# Designing an antibody Fv against IscA

The starting design is an antibody Fv that sits across strands, loops and a helix of its target, the Fe-S cluster assembly iron-binding protein IscA from Cytophagales.

Target: MKLRFEDHSLRLRLSEEEVQQFAQAGRVAVTVPLGPTAADHLTYALERAENEEFRITHGAGAITVKVPATLAHHWTSTDQNGLTATLMMAQDQPLKILIEKDLDCRH

Starting design: VH: QVQLVQSGAEVKKPGASVKVSCKASGYFFLSYNMHWVRQAPGQGLEWMGEIFVFNGYRNYNEKFKSRVTMTRDTSTSTVYMELSSLRSEDTAVYYCARSGDYFGIGLWGQGTTVTVSS VL: DIQMTQSPSSLSASVGDRVTITCRASQGINDDLAWYQQKPGKAPKLLIYSATSLETGVPSRFSGSGSGTDFTFTISSLQPEDIATYYCQQDYGFPYTFGQGTKLEIK

Structure prediction before any mutation:
């Protein structure tokens, strides 16, 4: 799973296999060991949230994008390519979120 | 098949309110946000705000915040924009517009003309 | 508010010409810029998002470039159906704002 942060946007790009894992397990994550202990690593994850809230959380070395179950099920079971949200994190500074399938546009 | 159909033209007096409807069809209503953008006669485009259709969260341009209310009805796939305390300078075409598939404001309704005159 | 200034305000060109419209932001907006086409009596139509990305179904003669504060919209070979007013718009910060428009005519 690829993560891109740019100022006011966050993009997660999932392979076809990762989309299937997310559909079945409700979570896909990557852990980057930035040092020798668990306290030194960074995790970023996509999770299905049963409380129907779209949000981002961070803490304990993890960044987690939580997607409402209704939207997640529709996204994983259809040909919808991208799933977007805009969250107000700071006044006048939206955080734009794009969750997308890693598609080969060449045929 | 994918379209936004807005309610018809309205004529209002100063101090009145107007409520414009925007009915979505042909796509998964919950996956997209709805913007409202207005255009005064012979003028450019002005962003009024957006509603997050899934949860009803609203983000208003500060210029309109005290007078605008955006709502949605998920059972009818319809978004509403209400503007109160109308002034002559509120005379404009009002567009609802859905977020794009990635970014930008992708799908636009046909517009609703609101005329405010004494 | 982030001001978007387009140049020129109006433009006349012949079929087959290369047309260039510029847009300047009052502050850095990364690539958070869209271009819209509005024909007389019609709603705007999204052509380009994220400064350079073509919306699905938009002809390849349309292109965008730039980042930061200075952006360019180009029609590589002007067609009769391209008569419209063109708007840039930033989605970097609230409120989202549009340029004043560029009216394009064929002559």
């Amino acid at each position: 799973m690829k993560l891109r942060f740019e100022d006011h946007s966050l993009r997660l790009r999932l392979s076809e296999e990762e989309v299937q894992q997310f559909a079945q397990a409700g979570r896909v994550a990557v852990t980057v060991p930035l040092g020798p202990t668990a306290a030194d690593h960074l995790t970023y994850a996509l999770e299905r949230a049963e409380n129907e809230e779209f949000r981002i959380t961070h803490g304990a070395g993890a960044i987690t994008v939580k997607v409402p179950a209704t939207l997640a099920h529709h996204w994983t079971s259809t040909d919808q390519n991208g799933l977007t949200a805009t969250l107000m994190m700071a006044q006048d500074q939206p955080l734009k979120i794009l969750i997308e399938k890693d598609l080969d546009c060449r045929h | 098949q994918v379209q936004l159909v807005q309610s018809g033209a309205e004529v209002k007096k100063p101090g009145a309110s107007v409520k414009v409807s925007c009915k979505a069809s042909g796509y998964f209503f919950l996956s997209y946000n709805m913007h409202w953008v207005r255009q005064a006669p012979g003028q450019g485009l002005e962003w009024m705000g957006e509603i997050f259709v899934f949860n009803g969260y609203r983000n208003y341009n500060e210029k309109f915040k005290s007078r605008v209310t955006m709502t949605r009805d998920t059972s009818t796939s319809t978004v509403y924009m209400e503007l109160s305390s109308l002034r002559s300078e509120d005379t404009a075409v009002y567009y609802c517009a859905r977020s794009g598939d990635y970014f930008g404001i992708g799908l636009w309704g046909q517009g609703t003309t609101v005329t405010v005159s004494s | 508010d982030i001001q978007m200034t387009q140049s020129p305000s109006s433009l006349s060109a012949s079929v087959g010409d290369r047309v260039t419209i510029t847009c300047r932001a009052s502050q850095g907006i990364n690539d958070d810029l869209a271009w819209y086409q509005q024909k007389p009596g019609k709603a705007p139509k999204l052509l380009i998002y994220s400064a350079t990305s073509l919306e699905t179904g938009v002809p390849s003669r349309f292109s965008g470039s730039g980042s930061g504060t200075d952006f360019t919209f180009t029609i590589s070979s002007l067609q009769p159906e391209d008569i419209a007013t063109y708007y840039c718009q930033q989605d970097y910060g609230f409120p989202y704002t549009f340029g004043q428009g560029t009216k394009l005519e064929i002559k």

Numbering is sequential along each chain. Heavy-chain aromatics cover target L71, H74 and L98, while light-chain D32 and D91 form salt bridges with target K96. All structures and binding effects here are computed rather than measured. Each variant is built on the reference, the best design so far.

1. Heavy-chain F52 touches target T86, Y57 touches target M88, and G106 has no steady partner. Would dropping heavy-chain F52Y/Y57V/G106L mean missing a better binder? Yes, predicted binding improves, and this becomes the reference. Y52 meets target F54 and A85 and hydrogen-bonds to the T84 backbone, while heavy-chain D101 gains a bond to the target N81 backbone. V57 and L106 make no lasting contact. The new bonds may outweigh the lost packing.

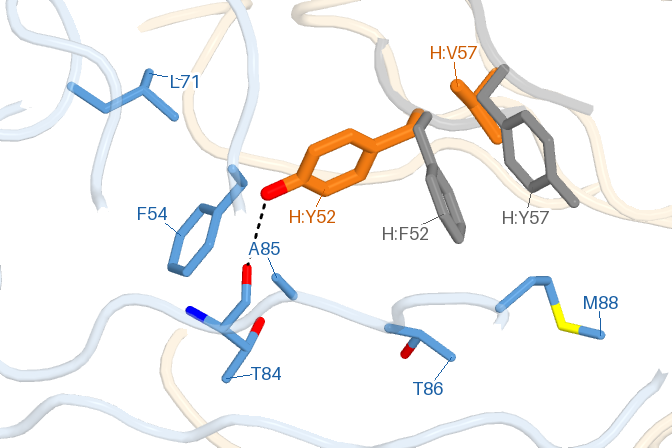
Heavy-chain F52Y/Y57V near target T84, A85 and M88, with old side chains gray, new ones orange and target residues blue. Only one of the repeated predictions is pictured each time, with dashes for its possible hydrogen bonds; the description keeps to bonds found in a majority of the models.

2. Heavy-chain L30 grazes target T70 and L71, S31 hydrogen-bonds to target Q80, and Y102 rests on target L98 and E100. Does heavy-chain L30Y/S31L/Y102R compromise binding? Yes, severely in the prediction, so the reference stays. The complex cannot be modeled confidently, leaving the cause uncertain.

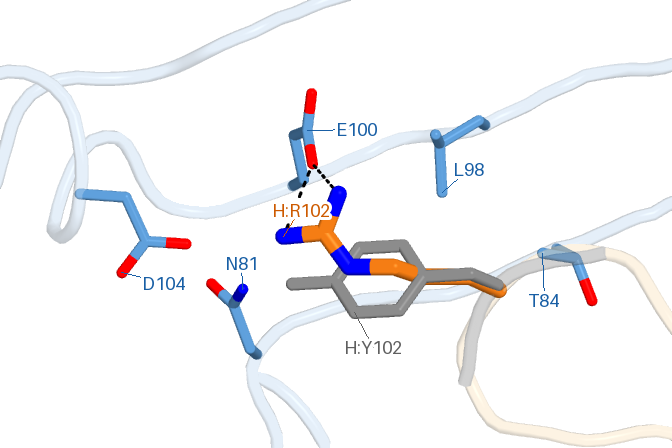
Heavy-chain Y102R near target L98 and E100.

3. Heavy-chain F54 covers target E52, P68 and L71, heavy-chain S99 lacks a steady partner, and light-chain N30 contacts target E6 and D7. Would switching to heavy-chain F54Y/S99Q with light-chain N30S improve our hit? Yes, it is a predicted improvement and the new reference. Y54 keeps target P68 and L71, S30 only brushes target E6, and Q99 hydrogen-bonds to target T84. Glutamine's longer reach plausibly helps, though its contribution is not isolated.

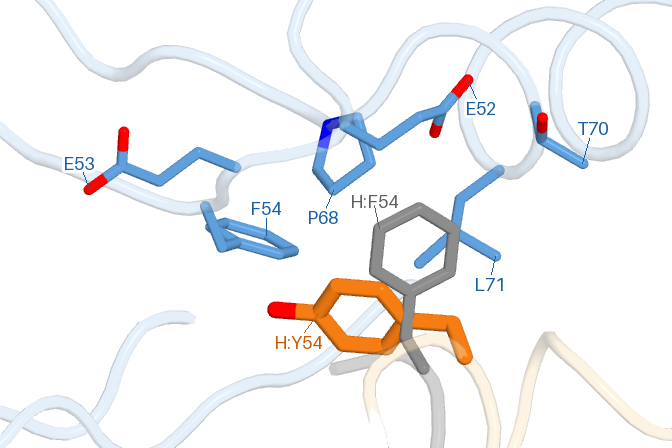
Heavy-chain F54Y near target E52, P68 and L71.

4. Heavy-chain Y54 lies against target P68 and L71, and light-chain D32 bonds with target H8 and K96. Would discarding heavy-chain Y54D with light-chain D32Y cost us a better binder? No, drop it; predicted binding declines. D54 retains only target L71. Y32 hydrogen-bonds to target S9, but both salt bridges to K96 disappear. New hydrogen bonds apparently cannot replace the charge pairing and ring packing.

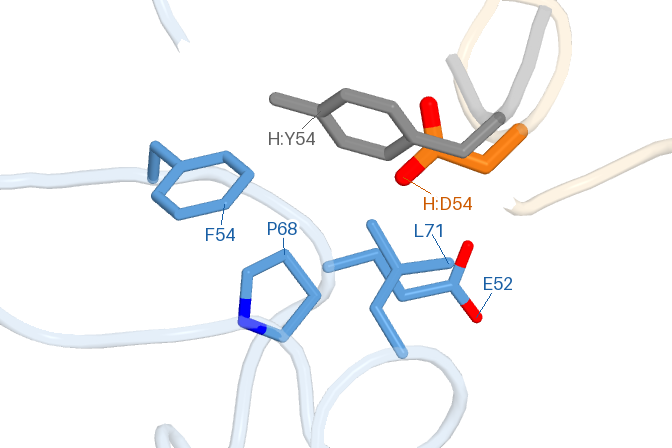
Heavy-chain Y54D near target P68 and L71.

5. Heavy-chain S31 hydrogen-bonds to target Q80, and light-chain D91 pairs with target K96. Does heavy-chain S31A with light-chain D91N weaken binding? No, modeled binding improves, and both substitutions carry forward. A31 touches target H74, N91 holds target K96 through hydrogen bonds, and heavy-chain D101 now reaches target Q80. A closer fit around H74 and Q80 may explain the gain.

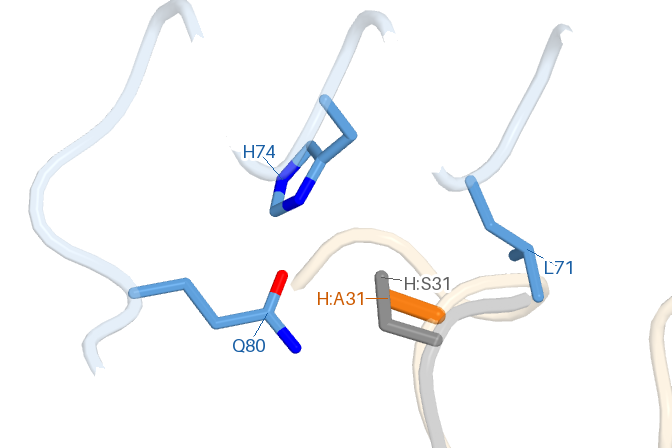
Heavy-chain S31A near target H74 and Q80.

6. Light-chain T52 and S53 make no steady contact with the target. Would adopting light-chain T52S/S53T improve our hit? No, the prediction is a lateral change, and the reference stays. Neither new residue engages the target, which probably explains the tie. Heavy-chain A31 loses target H74 at no evident cost.

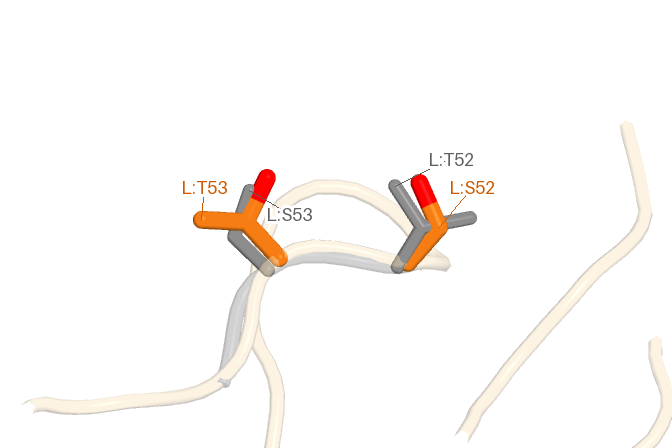
Light-chain T52S/S53T, with no target residue close enough to draw.

7. Heavy-chain F28 touches target T70 and H74, Y52 contacts target A85 and T86, and F103 lies on target T84, A85, K96 and I97. Would omitting heavy-chain F28L/Y52F/F103W mean overlooking a better binder? No, expected binding is about the same, so the reference holds. The pose shifts: L28 keeps target H74, F52 loses the bond to target T86, and W103 hydrogen-bonds to the target I97 backbone. Light-chain D32 loses its salt bridge. Gains and losses seem to cancel.

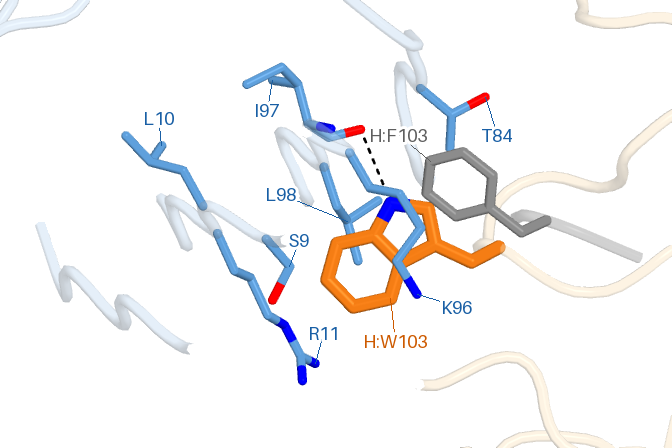
Heavy-chain F103W near target S9, K96, I97 and L98.

8. Neither heavy-chain G56 nor light-chain S53 has a regular target partner. Does heavy-chain G56A with light-chain S53T compromise binding? No, it is predicted to match the reference, which stays. Both positions remain unengaged, and contacts gained elsewhere with target N81 and E6 apparently add little.

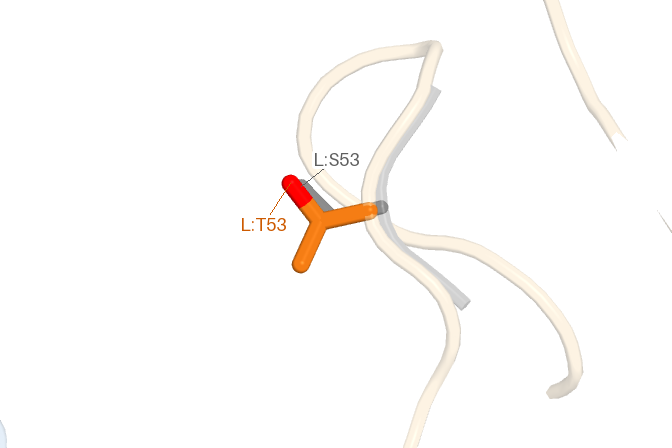
Light-chain S53T, with no target residue near enough to show.

9. Heavy-chain F28 rests on the target helix at T70 and H74, and heavy-chain F103 spans the target strands around A85 and I97. Would moving to heavy-chain F28S/F103D improve our hit? No, it is a large predicted setback and is discarded. No reliable binding arrangement emerges. Replacing two rings with small polar groups probably removes important hydrophobic packing.

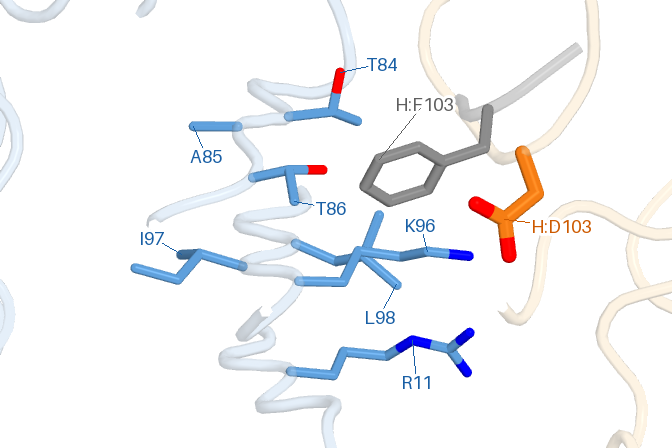
Heavy-chain F103D near target A85, K96 and I97.

10. Heavy-chain Y32 touches target Q80, heavy-chain D101 fits against target Q80, N81 and G82, and light-chain Y96 skims target T86. Would dropping heavy-chain Y32S/D101W with light-chain Y96L forfeit a better binder? No, let it go; computed binding declines. S32 and L96 lose contact, while W101 touches target N81 and G82 without the backbone hydrogen bond. This loop may prefer a small hydrogen-bond acceptor to bulk.

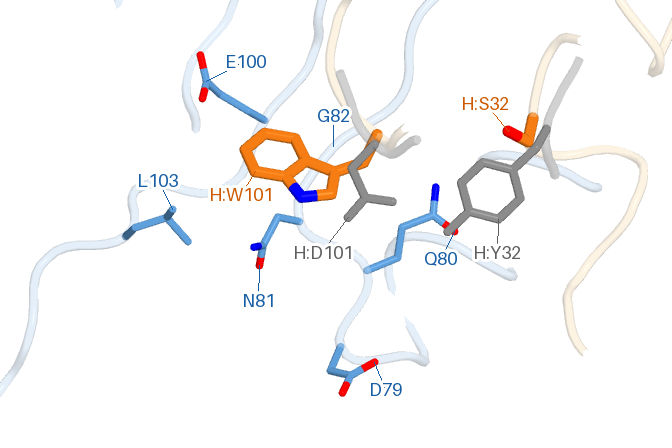
Heavy-chain Y32S/D101W near target Q80, N81 and G82.

11. Heavy-chain I105 has no stable target contact, and light-chain N91 hydrogen-bonds to target K96. Does heavy-chain I105L with light-chain N91D impair binding? No, predicted binding is similar, and the reference remains. L105 stays unengaged, and D91 restores the salt bridge. Either an amide or an acid seems to serve here, hinting that heavy-chain S31A mattered more in variant 5.

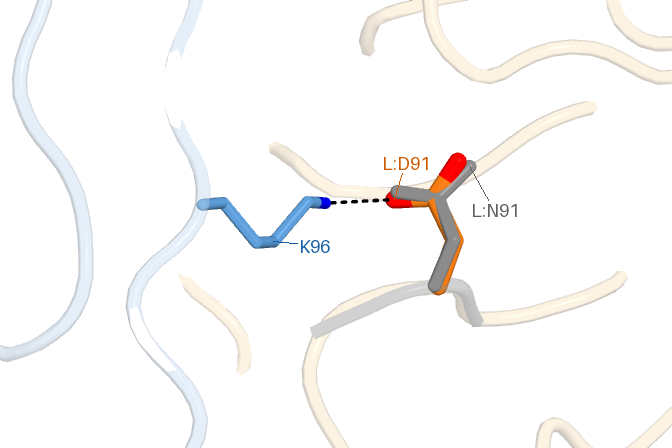
Light-chain N91D near target K96.

12. Heavy-chain F28, D101 and Y102 contact the target's helix, N81 loop and L98 strand, respectively. Would swapping the reference for heavy-chain F28T/D101R/Y102F improve our hit? No, the predicted setback is large, and the reference stands. The model cannot place the antibody with confidence. Losing a ring and reversing a charge are both plausible causes.

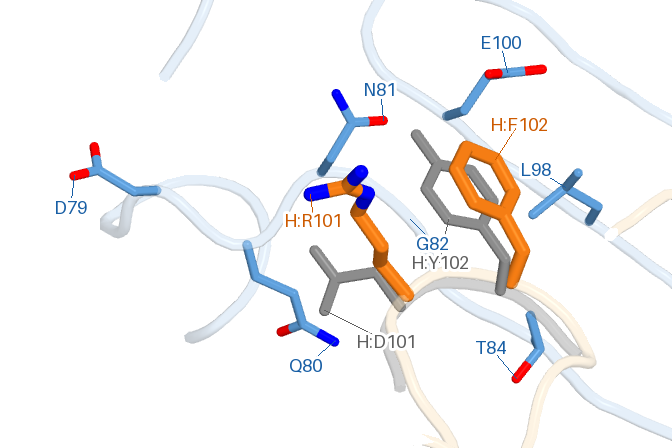
Heavy-chain D101R/Y102F near target N81, L98 and E100.

13. Heavy-chain Y102 covers target L98 and E100, light-chain D31 grazes target R4, and light-chain Y92 leans on target H8. Would rejecting heavy-chain Y102R with light-chain D31S/Y92D mean missing a better binder? No, drop it; modeled binding weakens. R102 keeps target L98 and forms a salt bridge with E100, D92 hydrogen-bonds to target H8, and S31 has no steady partner. These polar contacts may be worth less than the two lost rings.

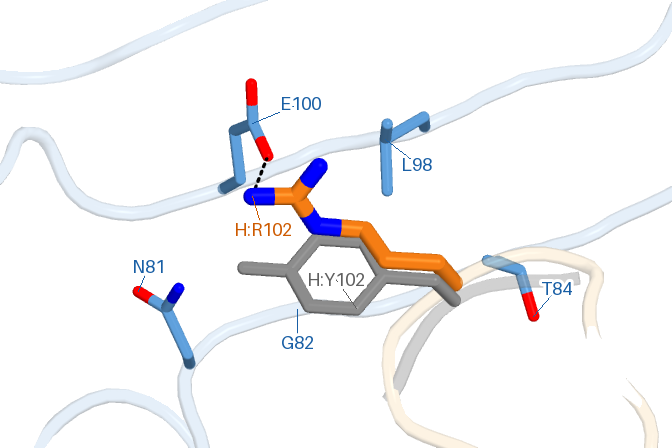
Heavy-chain Y102R near target N81, L98 and E100.

14. Heavy-chain Y54 touches target E52, P68 and L71, D101 bonds to target N81, and Y102 meets target L98 and E100. Does heavy-chain Y54W/D101N/Y102V compromise binding? Yes, predicted binding falls, so it is set aside. W54 adds target T70, but N101 only brushes the loop and V102 loses target E100. Heavy-chain Y52 and Q99 also lose hydrogen bonds, suggesting a poorer overall fit.

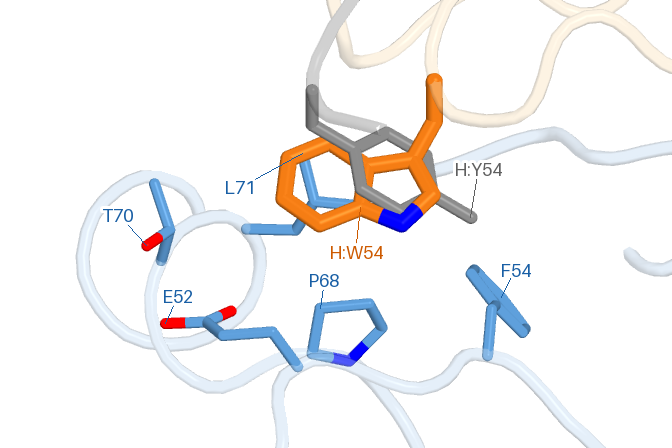
Heavy-chain Y54W near target P68, T70 and L71.

15. Heavy-chain Y54 lies around target P68, heavy-chain F103 spans the target strands, and light-chain D32 bonds with target H8 and K96. Would heavy-chain Y54N/F103L with light-chain D32Y improve our hit? No, it is a predicted setback. N54 keeps only target L71, L103 touches target K96 and L98, and Y32 bonds to target E6 and S9 instead. Reduced packing and the lost salt bridge probably both contribute.

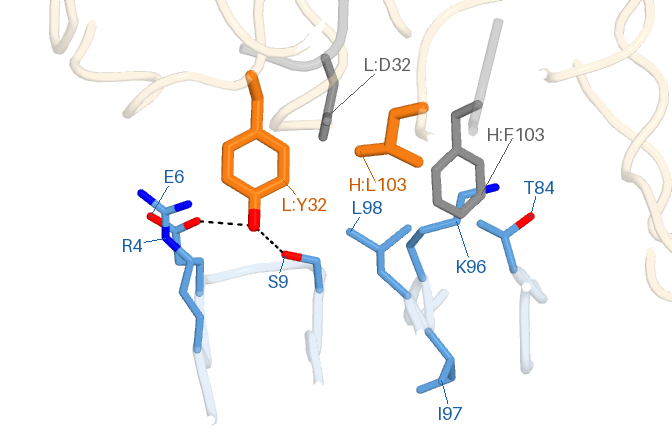
Heavy-chain F103L and light-chain D32Y near target E6, S9, K96 and L98.

The best design is variant 5, with a confidently modeled interface and far better predicted binding than the start. It carries heavy-chain S31A/F52Y/F54Y/Y57V/S99Q/G106L and light-chain N30S/D91N.

Final design: VH: QVQLVQSGAEVKKPGASVKVSCKASGYFFLAYNMHWVRQAPGQGLEWMGEIYVYNGVRNYNEKFKSRVTMTRDTSTSTVYMELSSLRSEDTAVYYCARQGDYFGILLWGQGTTVTVSS VL: DIQMTQSPSSLSASVGDRVTITCRASQGISDDLAWYQQKPGKAPKLLIYSATSLETGVPSRFSGSGSGTDFTFTISSLQPEDIATYYCQQNYGFPYTFGQGTKLEIK

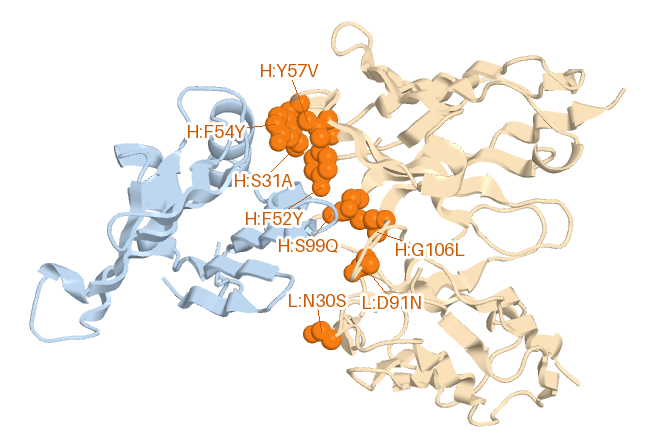
The final complex, with the target pale blue, the binder pale orange and side chains that differ from the start as orange spheres.

The predictions favor aromatic heavy-chain residues at 54 against target P68 and L71, at 102 against target L98, and at 52 and 103 on the target strands, plus a sizable hydrophobic residue at 28 against the helix. Among polar partners, they favor heavy-chain D101 at the target N81 backbone, heavy-chain Q99 at target T84, and light-chain D32 with N91 or D91 around target K96.

They disfavor trading interface rings for small polar or charged groups, replacing heavy-chain D101, or putting tyrosine at light-chain 32. Conservative substitutions away from the interface offer little. Because every variant combines substitutions, each single-position preference remains an inference.